Target, a flavodoxin from Bacillota: MKRAVIYYSLSGNTEKYAKDLAHEIGADLIKIKMKNPLPNVKWKQFLIGGRQAIFHEKPEIEHLSQNMDQYDEIIIGTPIWAGQAASPINTVLERKEIAEKATAVFTLSGSGNNTKCAARLRKELPNLKTVSSFVDMNNETAKENPEKLRELVKEIQNGEK
Starting binder, a nanobody: QVQLVESGGGSVQAGGSLRLSCAASGYTSDISYMGWFRQAPGKEREGVAALSRIDGSTYYADSVKGRFTVSLDNAKNTVYLQMNSLKPEDTALYYCAAYEFLYDSKDTGDIIDYWGQGTQVTVSA

Flavodoxins are small electron-transfer proteins that carry a flavin cofactor. Both chains are numbered sequentially as shown, so the nanobody numbers follow no antibody scheme. The structures and the outcomes below are all computed: modelled complexes were scored to predict binding, and nothing was measured.

The target site has two characters. One side is a largely greasy helical surface, with W43, F46, L47, I54 and F55, interrupted by G50 and the positively charged K42 and R51. The other is more polar: the loop around L10, S11 and N13, the strand end and turn running I80, W81, A82, G83, and the stretch from S109 to S111. In the starting design, the binder's CDR1 and CDR2 lay on the helical side, while its long CDR3 reached across both. Each mutant below was compared with the parent sequence, meaning the best design up to that point.

The first mutant, Y59E, put glutamate in place of a CDR2 tyrosine. It was strongly disfavored by the calculation, and the parent sequence stayed as it was. The binder's Y59 had rested against the target's F55 and E57. With E59, the model gave no reliable placement of the binder at all. A likely reason is charge: the swap set a negative side chain beside the target's own negative E57.

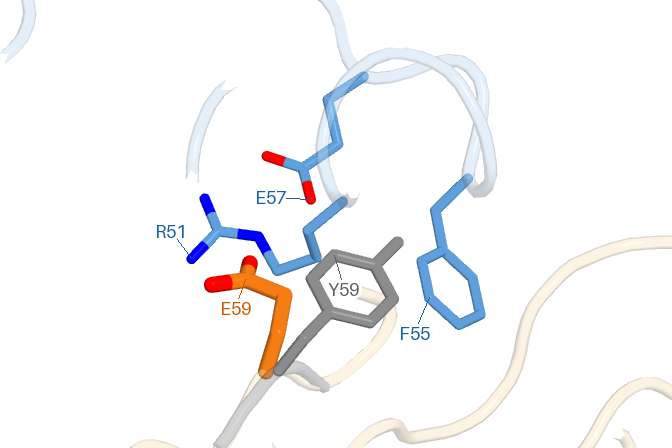
Y59E, with the old side chain in gray, the new one in orange and the target's R51, F55 and E57 in blue; the mutant is laid onto the earlier pose. Throughout, dashed lines are the polar contacts of just the one model drawn; the text goes by what most predictions agree on, which may be fewer bonds.

Y33D changed a tyrosine in CDR1 to aspartate. This swap was expected to reduce affinity greatly, so it was dropped. Y33 had covered the target's L47 and R51, and the mutant again had no dependable pose. Aspartate could in principle pair with the positive R51, but it is small and charged, and probably a poor cover for the greasy L47.

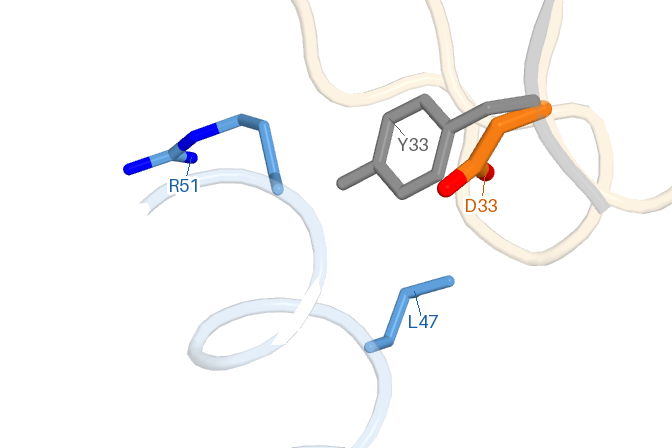
Y33D beside the target's L47 and R51, with the mutant laid onto the earlier pose.

G109S added a small polar side chain in CDR3. The mutant was far superior by the score and became the new parent sequence. The backbone of G109 already hydrogen-bonded with the backbones of the target's I80 and A82, and S109 kept both bonds. Its side chain added contact with F46 and a hydrogen bond to the backbone of A82, which probably helped. Elsewhere in CDR3, D107 gained a salt bridge with the target's K42 and D104 a hydrogen bond to the backbone of S111, while D107 gave up bonds to S9 and L10.

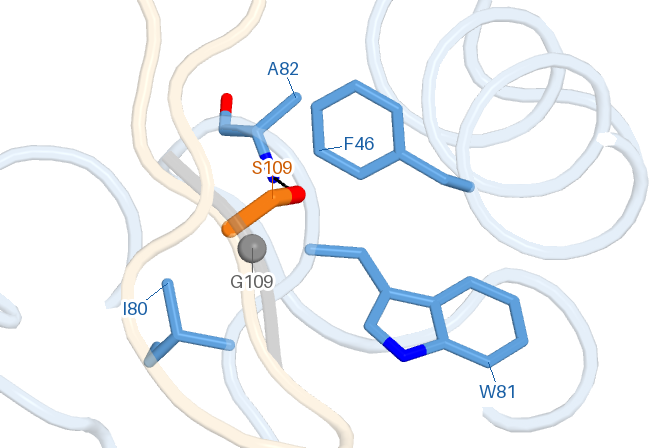
G109S beside the target's F46, I80, W81 and A82.

D104L replaced a CDR3 aspartate with leucine. It was expected to hurt, and the parent sequence was kept. D104 had touched the target's G110 and hydrogen-bonded to the backbones of G110 and S111; L104 held no steady contact. The neighboring D107 also lost its salt bridge with K42, though it gained a bond to the backbone of N13. A greasy side chain seems ill suited to this polar stretch.

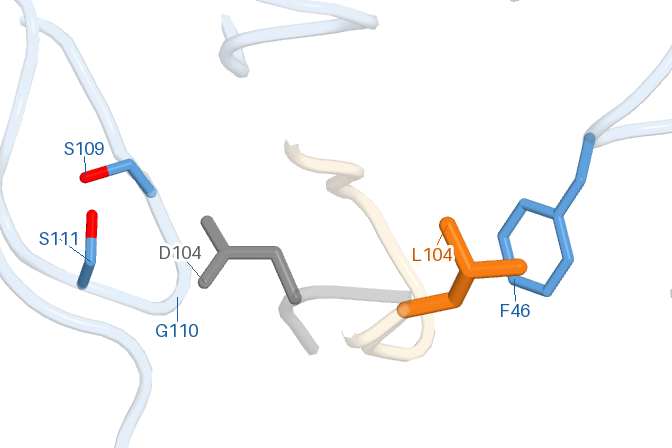
D104L near the target's F46, S109, G110 and S111.

Y103D swapped another CDR3 tyrosine for aspartate. The calculation disfavored it, and it was not carried forward. D103 still touched the target's F46, as Y103 had, and it formed a new salt bridge with K42. Yet D107 lost its own salt bridge with that same lysine, and D104 lost its bond to S111. The new charge pair may simply have replaced an old one.

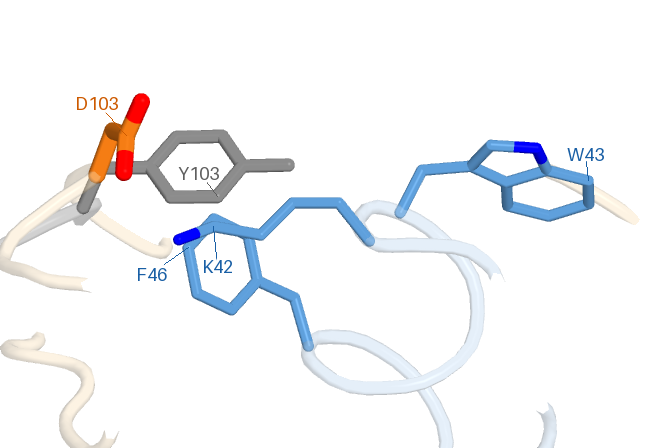
Y103D near the target's K42, W43 and F46.

L102F enlarged a CDR3 side chain and made it aromatic. By the score, the mutant was neither better nor worse to any real degree, and the parent sequence stayed. L102 had no lasting contact with the target, and F102 made only a slight one with F46. With so little touching the target before or after, a flat result is unsurprising.

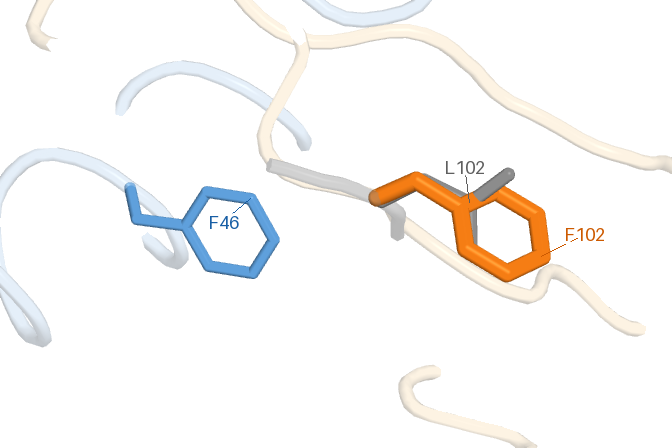
L102F near the target's F46.

Y33V returned to CDR1, this time with a small greasy residue. It was expected to hurt badly and was set aside. V33 still met the target's R51 but no longer reached L47. Valine is greasy, so charge cannot be the problem here; the smaller side chain, lacking the tyrosine ring, probably covered too little. D107 also lost its salt bridge with K42.

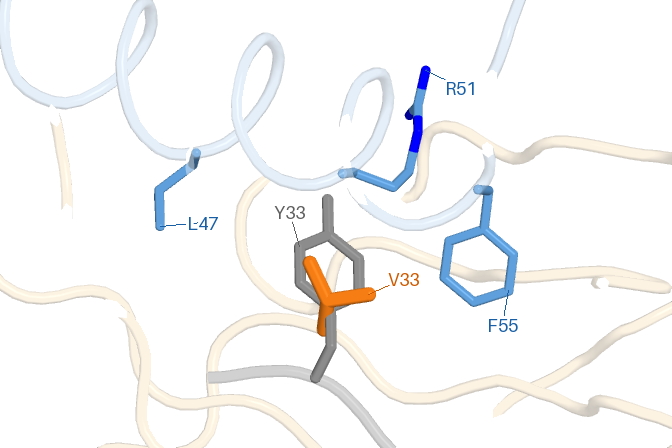
Y33V beside the target's L47, R51 and F55.

F101W put a bulkier ring in the middle of CDR3. The mutant was far inferior by the score, and the parent sequence went on unchanged. F101 had sat against the target's L47, G50 and I54; W101 touched F46 instead. D104 lost its hydrogen bonds to the backbones of G110 and S111, and D107 traded its salt bridge with K42 for bonds in the loop at L10 and T14. Tryptophan was perhaps too large for this spot.

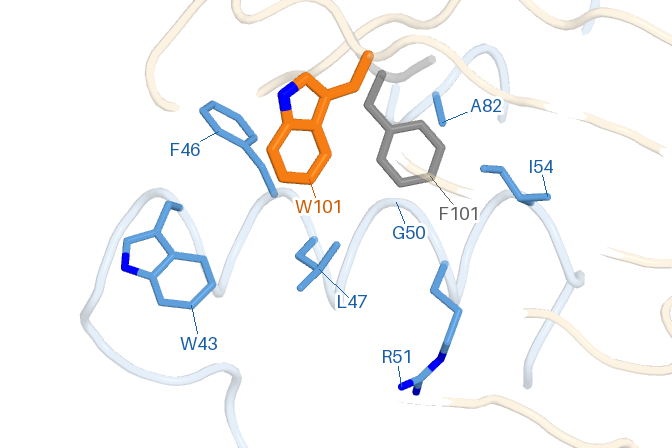
F101W among the target's W43, F46, L47, G50, R51, I54 and A82.

F101L tried a smaller, non-aromatic side chain at the same place. This swap was expected to enhance affinity, and it was kept in the new parent sequence. L101 contacted the target's F46, G50 and A82, keeping only G50 from the old set, while the binder's D55 came to rest against L47. Leucine stays greasy without a ring's bulk, which may suit this surface.

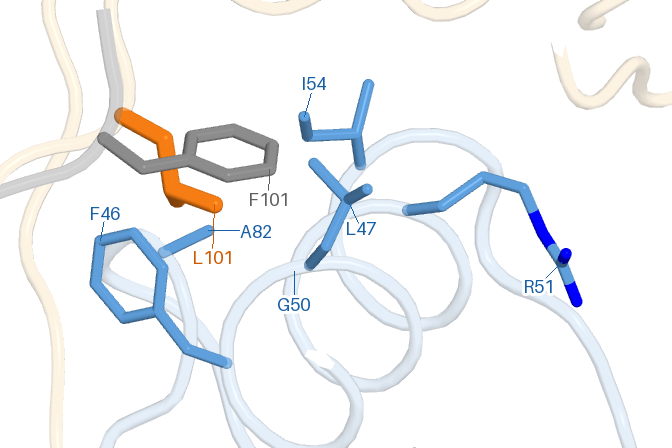
F101L among the target's F46, L47, G50, R51, I54 and A82.

S109G restored the glycine of the starting design, now beside L101. It was disfavored by the calculation, so S109 stayed. The backbone bonds with the target's I80, A82 and G83 all survived. What went was the serine's own share: its contact with F46 and its side-chain bond to the backbone of A82. That loss probably outweighed the new bonds from D110 to N113 and K116.

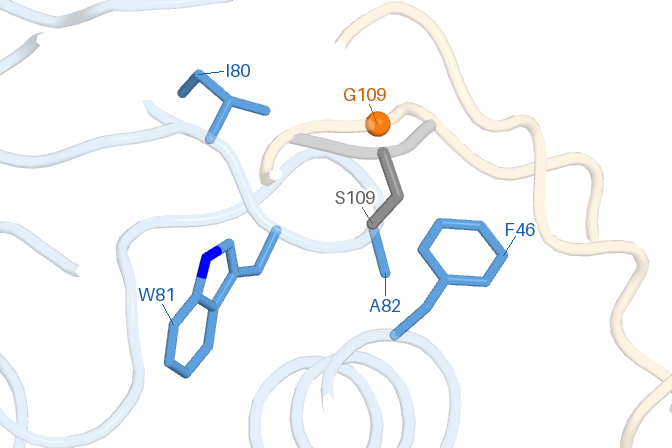
S109G beside the target's F46, I80, W81 and A82.

D110G removed a whole side chain from CDR3. The score hardly moved, and the parent sequence was retained. D110 had only brushed the target's A82, G83 and N113, and G110 in the binder still brushed the first two. L101 lost its contact with A82, and Y103 its contact with F46, but the predicted effect was negligible. The aspartate seems to have been doing little here.

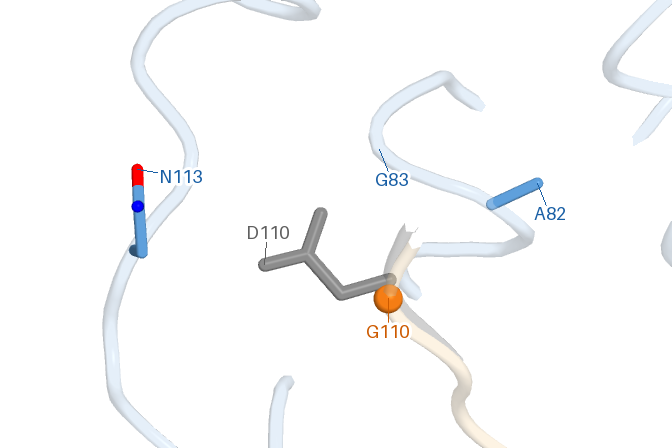
D110G near the target's A82, G83 and N113.

S109P put a rigid residue where serine had been. A large loss of affinity was expected, and the mutant was dropped. P109 kept the contact with the target's F46 and added one with W81. Of the backbone bonds, however, only the one with A82 remained; those with I80 and G83 were gone, as was the side-chain bond. Proline's backbone nitrogen carries no hydrogen to share, which probably explains much of this.

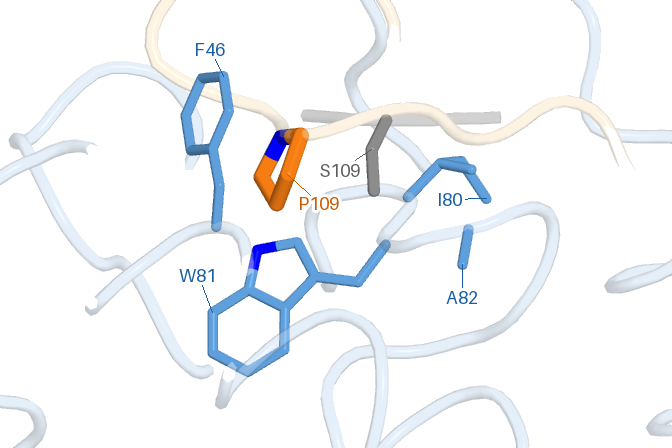
S109P beside the target's F46, I80, W81 and A82.

L101V shortened the CDR3 leucine by one carbon. Small as the swap looks, it was strongly disfavored by the calculation, and L101 remained. The leucine's contacts with the target's F46, G50 and A82 all disappeared, leaving V101 with a faint touch on I54. Valine is just as greasy, so its shorter reach is the likelier culprit.

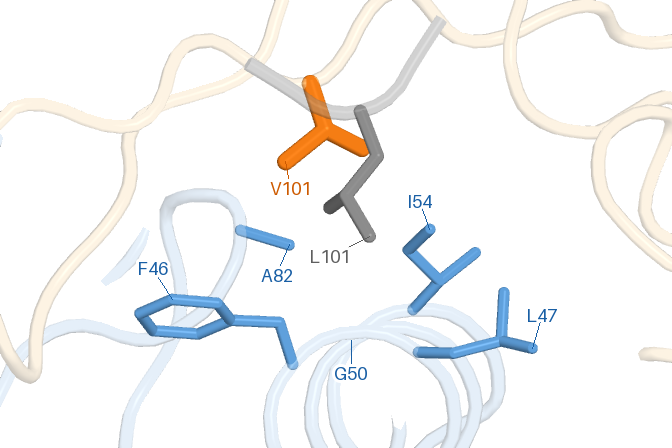
L101V among the target's F46, L47, G50, I54 and A82.

D104L was tried again, now with S109 and L101 both in place. It was expected to hurt a great deal, and D104 stayed. This time L104 did keep contact with the target's G110, but it lost S111 and both hydrogen bonds to the backbone. S109 also lost its backbone bond with G83. As before, leucine appears a poor match for polar surroundings.

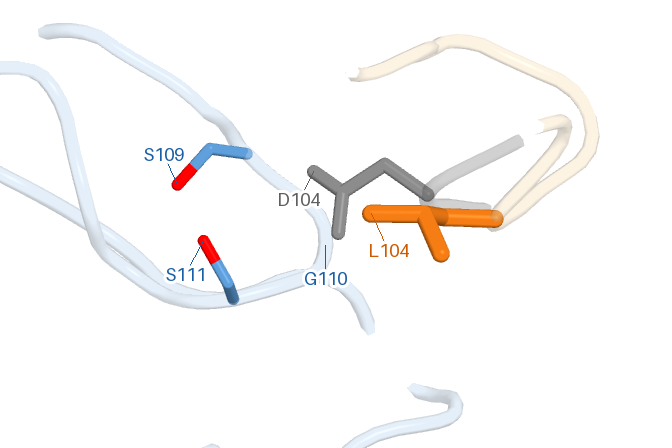
D104L near the target's S109, G110 and S111.

Y99F + D104T made two CDR3 swaps at once. The pair was superior by the score and was carried into the parent sequence. F99 touched the target's I54 just as Y99 had. T104 still lay against G110 and S111, but without the aspartate's hydrogen bonds. These contacts do not account for the gain, and since the swaps were never separated, neither can be given the credit.

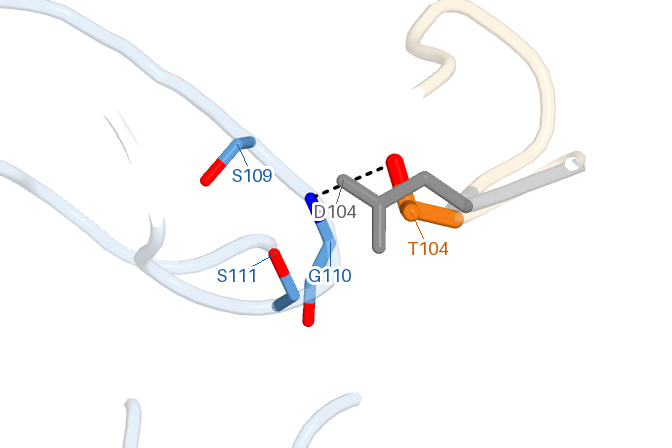
D104T, one of the two swaps in this mutant, near the target's S109, G110 and S111.

D107L replaced the aspartate that reaches the target's polar loop. It was expected to reduce affinity severely, and the parent sequence was left alone. D107 had touched L10, hydrogen-bonded to S11 and paired with K42, while its backbone bonded to W81. L107 had no stable contact, and the whole binder settled in a different pose. Leucine has no charge to offer K42, which is probably part of the cause.

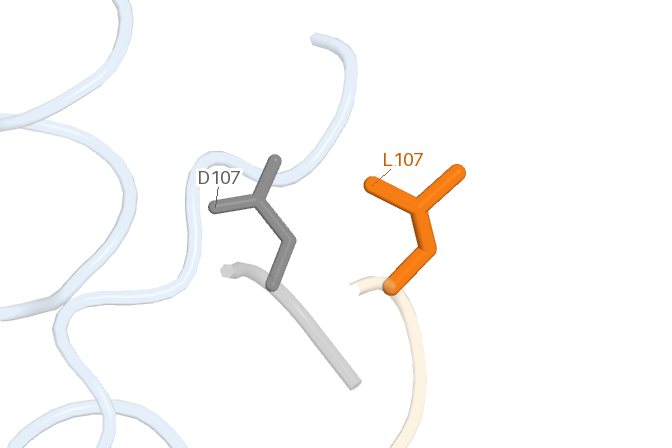
D107L, with the old binder laid onto the new pose; no target residue is close enough to be drawn.

The best design overall was therefore the Y99F + D104T mutant, which also carries G109S and F101L. It was predicted to bind far better than the starting design, though whether it binds in reality is unknown.

Best design: QVQLVESGGGSVQAGGSLRLSCAASGYTSDISYMGWFRQAPGKEREGVAALSRIDGSTYYADSVKGRFTVSLDNAKNTVYLQMNSLKPEDTALYYCAAFELLYTSKDTSDIIDYWGQGTQVTVSA

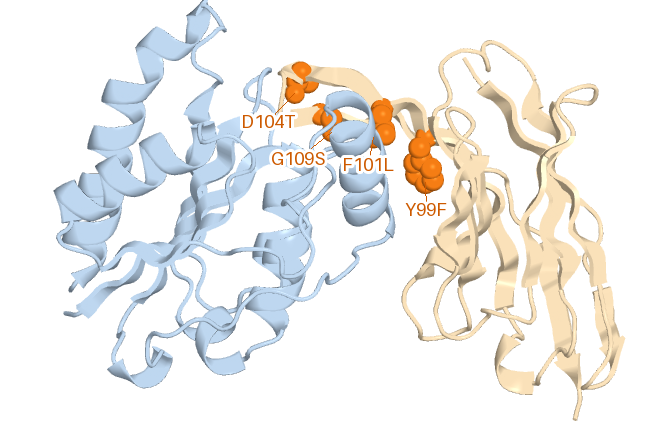
The whole complex, with the target in pale blue, the binder in pale orange and the side chains that differ from the start as orange spheres.

Taken together, the predictions favor a binder that treats the two sides of this site differently. On the helical side, they favor tyrosine at 33, over L47 and R51, since neither a small acid nor a small greasy residue replaced it. They also favor keeping tyrosine at 59, near F55 and E57, where glutamate fared badly. Position 101 wants a greasy side chain of the right size: leucine scored above phenylalanine, and both tryptophan and valine fell far short.

On the polar side, the predictions favor serine at 109, which combines backbone bonding with a small side chain that reaches F46 and A82; glycine gave up the second, and proline much of the first. Aspartate at 107 looks important for S11 and K42, at least compared with leucine. Position 104, facing G110 and S111, should not be leucine. Threonine is acceptable there, but its benefit is uncertain because it arrived together with Y99F.

Some positions matter less. The swaps tried at 102 and 110 changed almost nothing, so effort is better spent elsewhere. Finally, a new contact is not always a gain: at 103, aspartate won a salt bridge with K42, yet tyrosine remained the predicted better choice.